# Changing a minibinder for proteasome assembly chaperone 3

The target, proteasome assembly chaperone 3 from Nitrososphaerota: MTDKLVDEILSLNDELFHLSILKYTNGYLVSVSEGKEPTLGSISLSLKQSNLVNTTIITPSLFSPMVPQLVSELASESSNGIGISSVYLTKDLKPDTVISIIETIKSHLKKL

The starting binder and first template: GYTQEEFVEIAKEQYKEFKKENGRPPTNEEFIEILSPAVEYLDEPPKTEEEAGKVVLRIIVKALISGEVKFKKN

Modelled complex:
Amino acid sequence: MTDKLVDEILSLNDELFHLSILKYTNGYLVSVSEGKEPTLGSISLSLKQSNLVNTTIITPSLFSPMVPQLVSELASESSNGIGISSVYLTKDLKPDTVISIIETIKSHLKKL
Amino acid sequence: GYTQEEFVEIAKEQYKEFKKENGRPPTNEEFIEILSPAVEYLDEPPKTEEEAGKVVLRIIVKALISGEVKFKKN
């Protein structure tokens, strides 16, 4: 059986993040928040149509602006549908932290 | 030069070659070092070192999204 909801706290490179993933019949909503609490942040939307993923920035991020885009792209690719991301950050993330967040999300999406 | 899409394919090839040669996947730092020199050959090469780092990170993440690259687990 696979979980339809992810809600956990990640400790990555001595920083805490709240990760939330909601599964919909046609996509995923993925929330990443600095800290322990879920907080809405910068929002991106990705749509997969045929073999192409198109990404739209809804609310641009001041910090690590590629991360909301990439999270929504991962969600869209993984669902073969709609990916929506909300990413709340108060500072830029180190490259290793970005990769770890993406790997963690991908691991969960494979189980859902 | 090549497009970023072609660069993603190059990254996948470099990952496979590293695994074959070393018997393990590259670390994040190793993969960044492998790909960093290749950014100069993009059709639109980054003009600053800051931009180059962002391009490399984007390429690594796109390779991860494809499912052909993994760093820590099977």

All structures and binding effects here are computed, not measured.

## Lys54 to Leu, Ile65 to Arg

Q: Imagine a variant differing only by these binder changes. How does its predicted affinity compare?

A: It is far lower than the template's. In the template, Lys54 rests on the target's Met66, and Ile65 on its Leu74 and Glu77. The variant cannot be placed reliably, so its contacts are unknown.

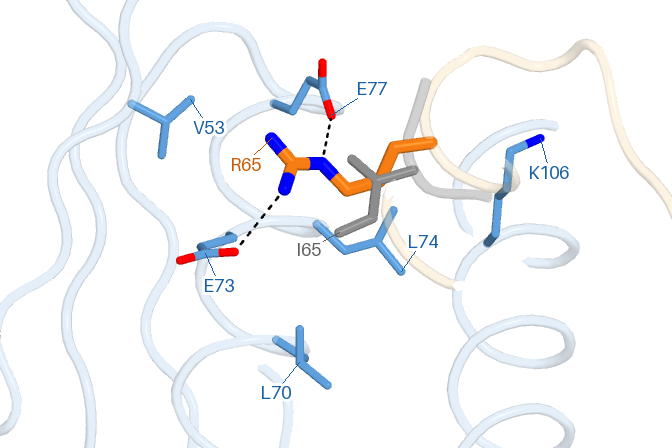
Ile65 to Arg near target Leu74 and Glu77, with the old side chain gray, the new one orange and target residues blue. These views use one predicted model apiece and draw its polar contacts as dashes; some don't hold up in repeat predictions, and the text doesn't count them.

## Ile32 to Val, Lys54 to Tyr

Q: Is this pair predicted to gain affinity?

A: No, it reduces it. Tyr54 adds the target's Pro65 to the Met66 contact, while Val32 grazes target Ile99 instead of Pro95. However, binder Asn28 loses its hydrogen bond to target Asp96, and binder Leu57 leaves Met66, which may outweigh the gain.

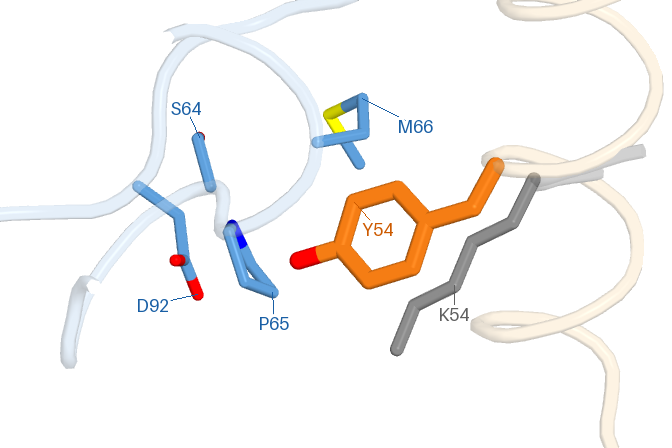
Lys54 to Tyr beside target Pro65 and Met66.

## Leu57 to Tyr, Val61 to Lys

Q: Good idea or bad idea for predicted binding?

A: Bad idea; it drops sharply. Leu57 and Val61 cover a hydrophobic target patch: Met66, Pro95, Val98, Ile99, Leu70 and Ile102. No dependable complex emerges, perhaps because a large ring and a charge fit poorly there.

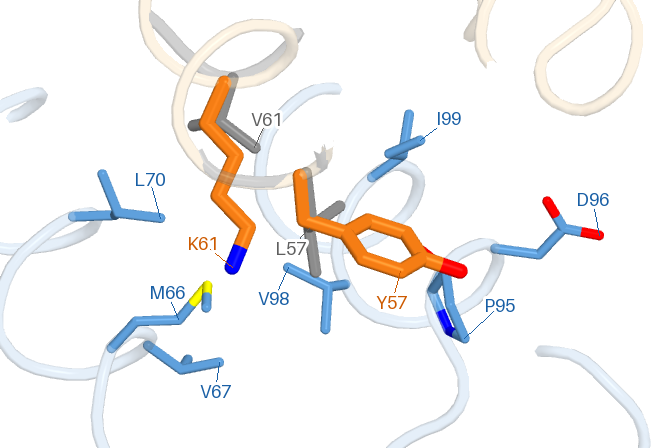
Leu57 to Tyr and Val61 to Lys, overlaid on the template's pose near target Met66, Leu70 and Ile99.

## Leu57 to His, Lys62 to Leu

Q: How would this variant's modelled affinity compare?

A: It is much lower. Histidine brings a polar ring to that hydrophobic patch, and leucine cannot keep Lys62's salt bridge to target Glu73. Either could matter, but the binding geometry is uncertain.

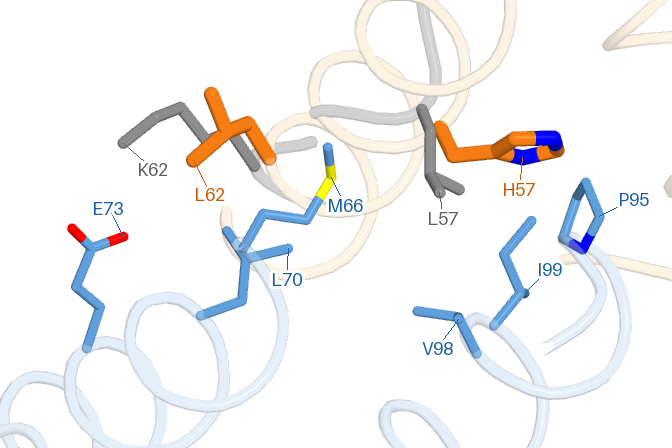
Leu57 to His and Lys62 to Leu near target Met66 and Glu73.

## Asn28 to Lys, Glu29 to Leu

Q: Do these changes raise predicted affinity?

A: Yes, and this variant becomes the template. Asn28 hydrogen-bonds to target Asp96; Lys28 instead forms salt bridges with Asp96 and Glu103 and a hydrogen bond to Ser100, still lying against Ile99. Leu29 makes no lasting contact but removes a negative charge near Asp96. Both changes plausibly suit this acidic surface.

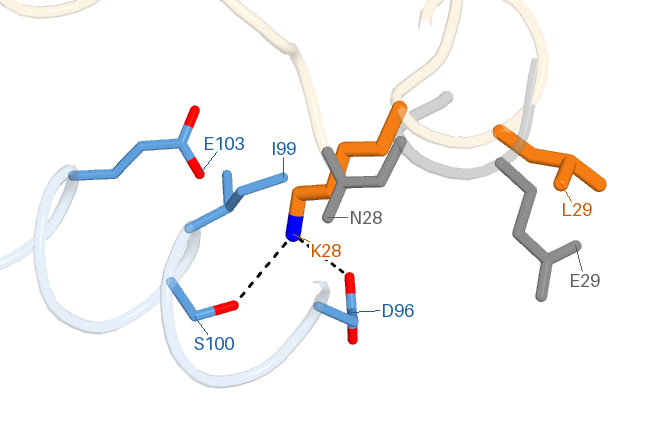
Asn28 to Lys and Glu29 to Leu near target Asp96, Ser100 and Glu103.

## Ile60 to Trp, Val61 to Trp

Q: Good or bad for computed binding?

A: Bad; it falls steeply. Ile60 meets target Ile99, and Val61 meets Leu70 and Ile102. Tryptophans are hydrophobic too, but probably too bulky together here, and the model finds no trustworthy arrangement.

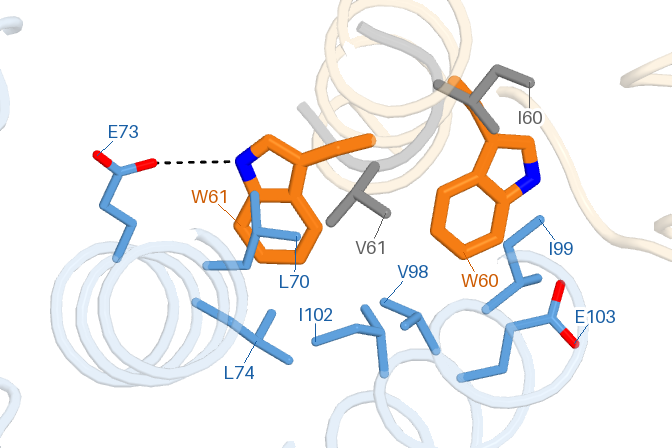
Ile60 to Trp and Val61 to Trp near target Leu70, Ile99 and Ile102.

## Arg58 to Asn, Phe71 to Leu

Q: With only these changes, where would predicted affinity stand?

A: Below the template's. Asn58 gives up arginine's contact with target Met66 and merely brushes Leu70. Leu71 has a fainter hold than phenylalanine on target Ile99 and Glu103, and binder Lys28 loses its Glu103 salt bridge. Shorter side chains seem to thin the interface.

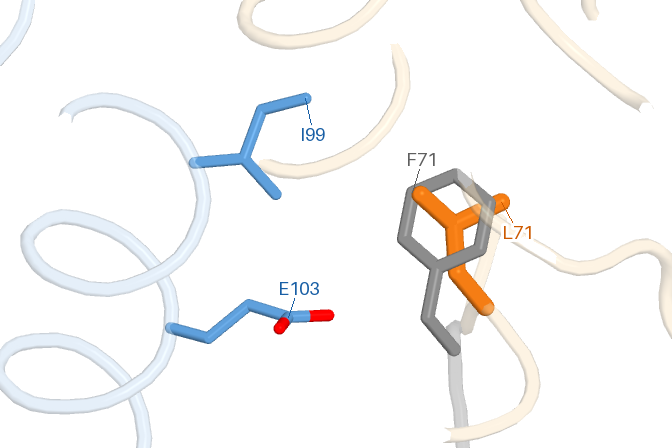
Phe71 to Leu beside target Ile99 and Glu103.

## Arg58 to Leu, Lys62 to Leu

Q: Is an affinity gain expected?

A: No, a large loss. The changes remove the arginine lying on target Met66 and the salt bridge to target Glu73. The variant's placement is unresolved, but losing positive charges may hurt beside an acidic residue.

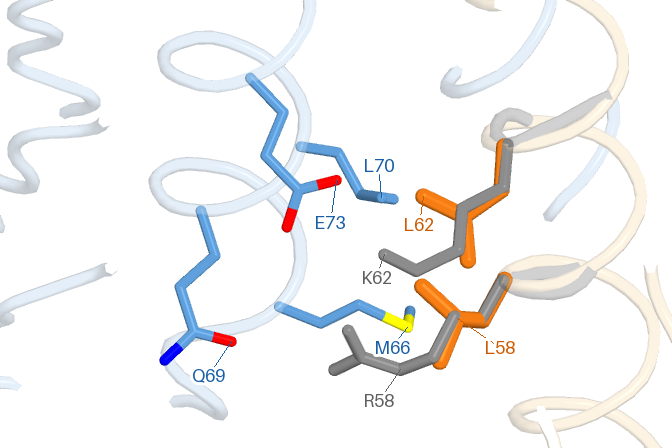
Arg58 to Leu and Lys62 to Leu, overlaid on the template's pose near target Met66 and Glu73.

## Lys28 to Arg, Lys54 to Ala

Q: Good move or bad for predicted binding?

A: Bad; binding drops. Arg28 reproduces lysine's contacts. Ala54 still skims target Met66 but no longer reaches Asp92, and binder Leu57 loses Met66. That suggests poorer coverage around Met66, though neither change is isolated.

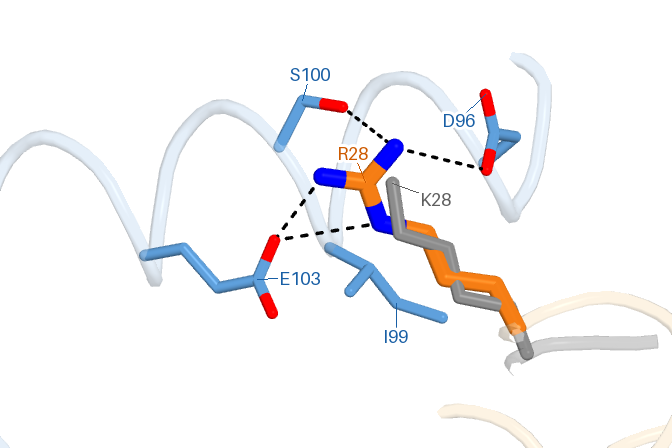
Lys28 to Arg among target Asp96, Ile99, Ser100 and Glu103.

## Gly53 to Asn, Leu57 to Thr

Q: How would modelled affinity compare with the template's?

A: It is higher, so both changes carry forward. Asn53 reaches target Pro95, where glycine makes no steady contact. The smaller Thr57 keeps Met66, Pro95 and Val98 but releases Ile99. Binder Ile32 now meets Ile99 and Leu29 meets Asp96, although Lys28 loses its Asp96 salt bridge. The binder's second helix may be settling closer.

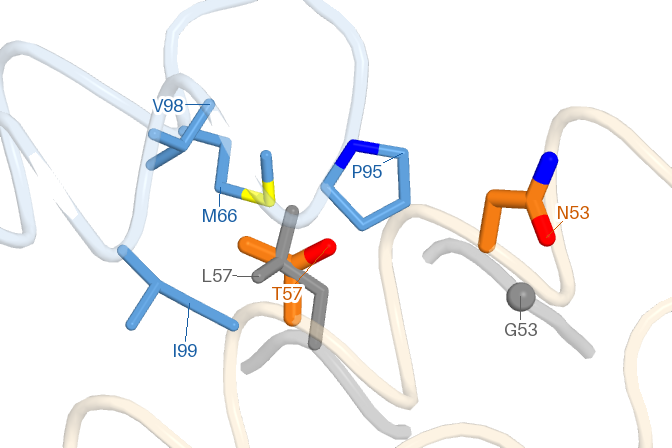
Gly53 to Asn and Leu57 to Thr near target Met66, Pro95 and Val98.

## Thr57 to Trp, Ile65 to Glu

Q: Does this pair improve predicted affinity?

A: No, it cuts it severely, leaving no credible complex. Tryptophan probably crowds threonine's site among target Met66, Pro95 and Val98. Glutamate replaces a hydrophobic contact with target Leu74 and risks repulsion from Glu73 and Glu77.

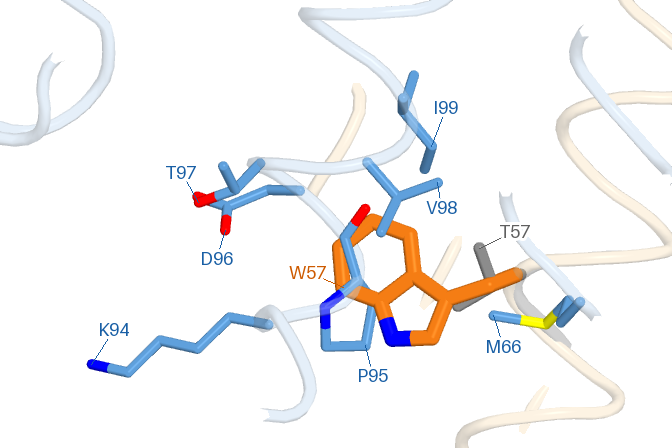
Thr57 to Trp, overlaid on the template's pose near target Met66, Pro95 and Val98.

## Glu50 to Arg, Phe71 to Leu

Q: Good idea or bad for expected binding?

A: Good idea; it rises, giving a new template. Arg50 turns a like-charge encounter with target Asp92 into a salt bridge. Leu71 only grazes target Ile99 and Glu103, and binder Lys28 trades its Glu103 salt bridge for contact with Asp96. Since Leu71 also appears in an earlier losing variant, the charge reversal is the likelier cause.

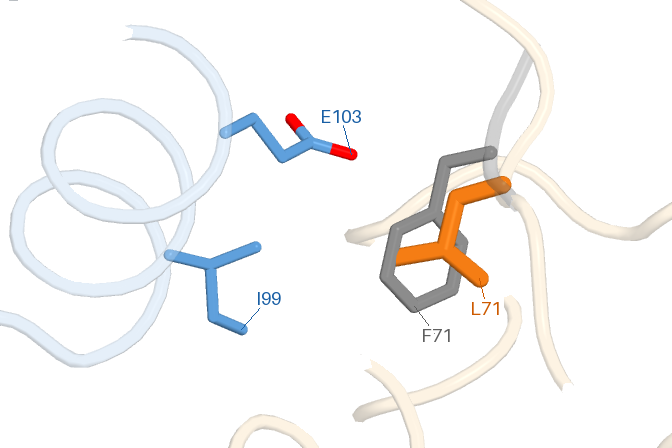
Phe71 to Leu near target Ile99 and Glu103.

## Ile32 to Val, Thr57 to Asp

Q: Picture the template with just these changes. What happens to predicted affinity?

A: It plunges. Valine shortens a side chain touching target Pro95, Asp96 and Ile99, while aspartate puts a charge against Met66, Pro95 and Val98. Burying that charge is probably costly, though the variant cannot be positioned with confidence.

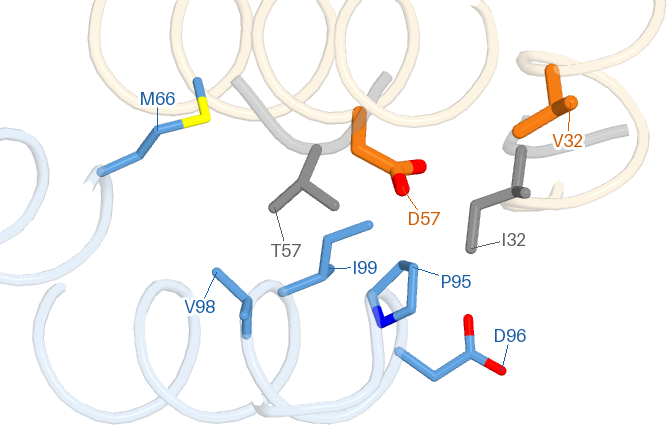
Ile32 to Val and Thr57 to Asp near target Pro95, Val98 and Ile99.

## Lys54 to Met, Ile60 to Lys

Q: Is this a predicted gain in affinity?

A: No, a heavy loss. Methionine cannot form the salt bridge that Lys54 now has with target Asp92, and Lys60 brings charge to a hydrophobic contact with target Ile99. Without a reliable structure, both remain suspects.

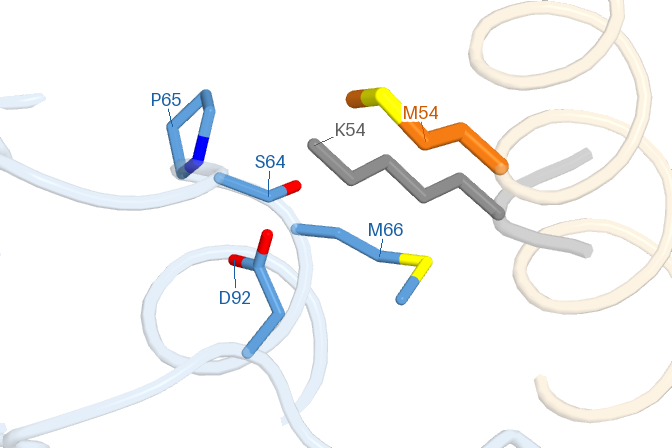
Lys54 to Met near target Met66 and Asp92.

## Thr57 to Val, Leu64 to Ile

Q: Helpful or harmful for modelled binding?

A: Neither; it holds about steady, and the template stays. Valine, shaped like threonine, touches the same target residues, suggesting the hydroxyl is dispensable. Ile64 keeps the backbone hydrogen bond to target Lys106 and adds contact with Glu103. Binder Lys28 regains its Glu103 salt bridge, while Lys54 loses its bridge to Asp92.

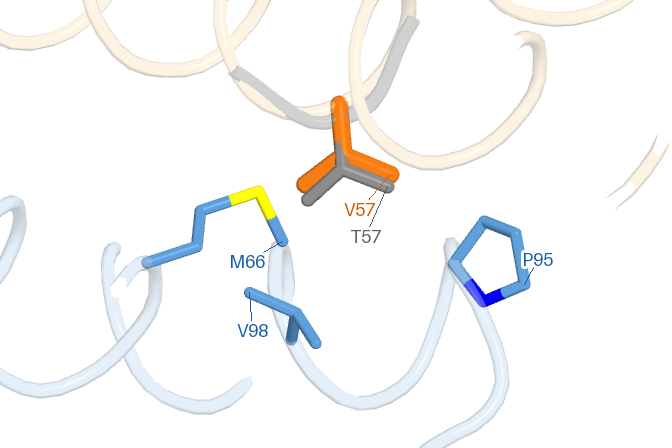
Thr57 to Val against target Met66, Pro95 and Val98.

## Lys28 to Leu, Arg58 to Lys

Q: How would computed affinity compare after these changes?

A: It is far lower. Leu28 still touches target Asp96 and Ile99 but cannot hydrogen-bond to Ser100. Lys58 leaves target Met66 and only brushes Leu70, so charge alone apparently cannot replace arginine. Binder Leu29 and Ile32 also lose contacts.

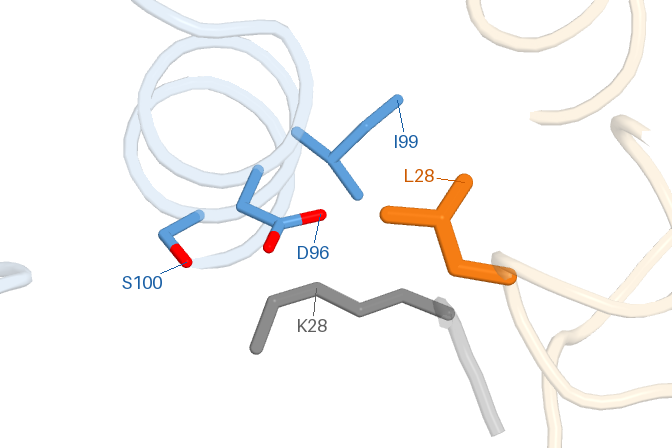
Lys28 to Leu near target Asp96, Ile99 and Ser100.

## Leu29 to Tyr, Lys54 to Phe

Q: Is affinity predicted to increase?

A: Yes, and this variant is the new template. Tyr29 adds a hydrogen bond to its contact with target Asp96. Phe54 gives up a salt bridge but spreads across target Ser64, Pro65, Met66 and Asp92. Binder Arg50 gains a hydrogen bond to the target's Leu62 backbone, and binder Lys62 reaches Leu70. Either ring could be responsible.

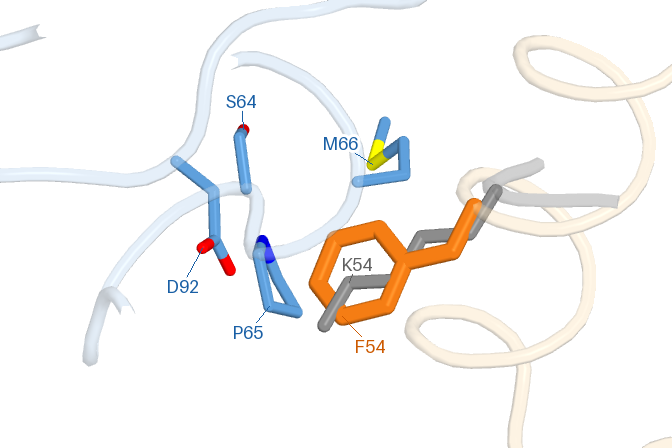
Lys54 to Phe against target Ser64, Pro65, Met66 and Asp92.

## Phe54 to Thr, Leu64 to Glu

Q: Good idea or bad for predicted binding?

A: Bad idea; it drops a long way. Thr54 retains only target Met66, and binder Arg50 loses its bond to the target's backbone. Glu64 keeps the backbone bond to target Lys106 but sits near the like-charged Glu103. Lost coverage and repulsion may both contribute.

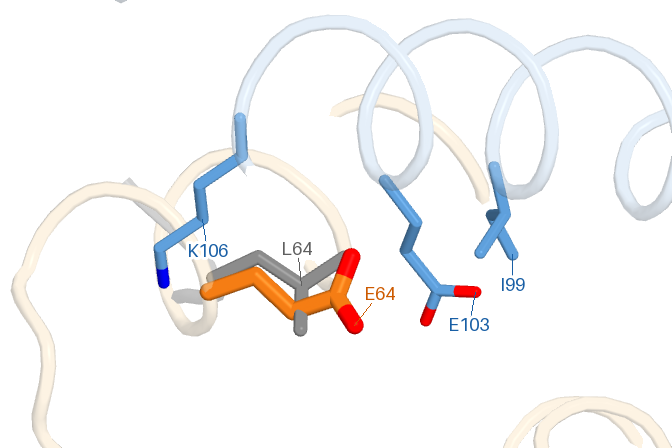
Leu64 to Glu near target Glu103 and Lys106.

## Ile32 to Val, Lys62 to Asn

Q: Where would this variant's expected affinity fall?

A: Far below the template's. Val32 loses target Asp96 and scarcely reaches Pro95 and Ile99. Asn62 only skims target Leu70 and Glu73, without the salt bridge, and binder Tyr29 loses its hydrogen bond to Asp96. Both replacements appear too short.

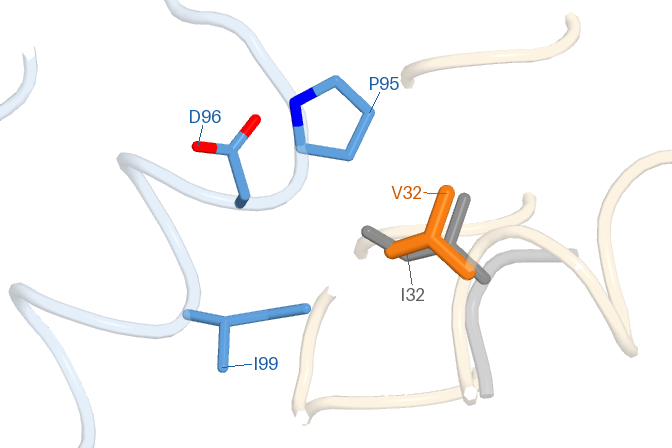
Ile32 to Val near target Pro95, Asp96 and Ile99.

## What the predictions favor

The best design carries Lys28, Tyr29, Arg50, Asn53, Phe54, Thr57 and Leu71. It has a confidently modelled interface and is predicted to bind far better than the start.

Its sequence: GYTQEEFVEIAKEQYKEFKKENGRPPTKYEFIEILSPAVEYLDEPPKTEREANFVVTRIIVKALISGEVKLKKN

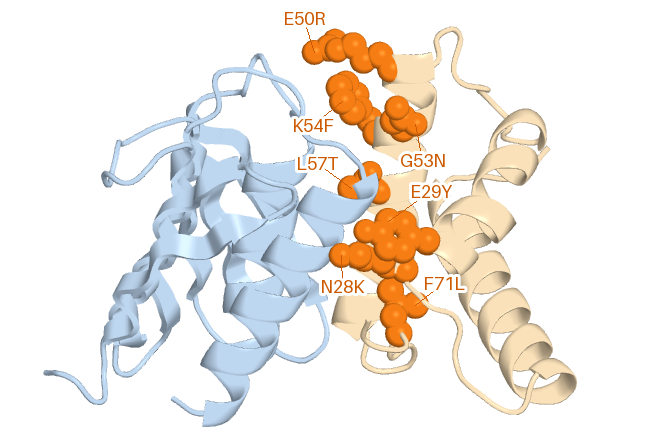
The final complex, with the target pale blue, the binder pale orange and side chains that differ from the start as orange spheres.

Because changes come in pairs, preferences at single positions are inferences. Against the target's hydrophobic center, the predictions favor compact, uncharged binder residues: Thr or Val at 57, Ile60 and Val61. Flanking them, Ile32 and Asn53 meet target Pro95, Phe54 covers Pro65 and Met66, Arg58 lies on Met66, and Ile65 meets Leu74.

Around that center, the target's acidic surface favors positive charges and hydrogen-bond donors: binder Arg50 for Asp92, Lys62 for Glu73, and Lys28 and Tyr29 for Ser100 and Asp96.

The predictions argue against rings or charges at binder positions 57, 60 and 61, charges at 65, acidic side chains facing target Asp92, Asp96 or Glu103, and shorter side chains at binder positions 32, 54, 58 and 62.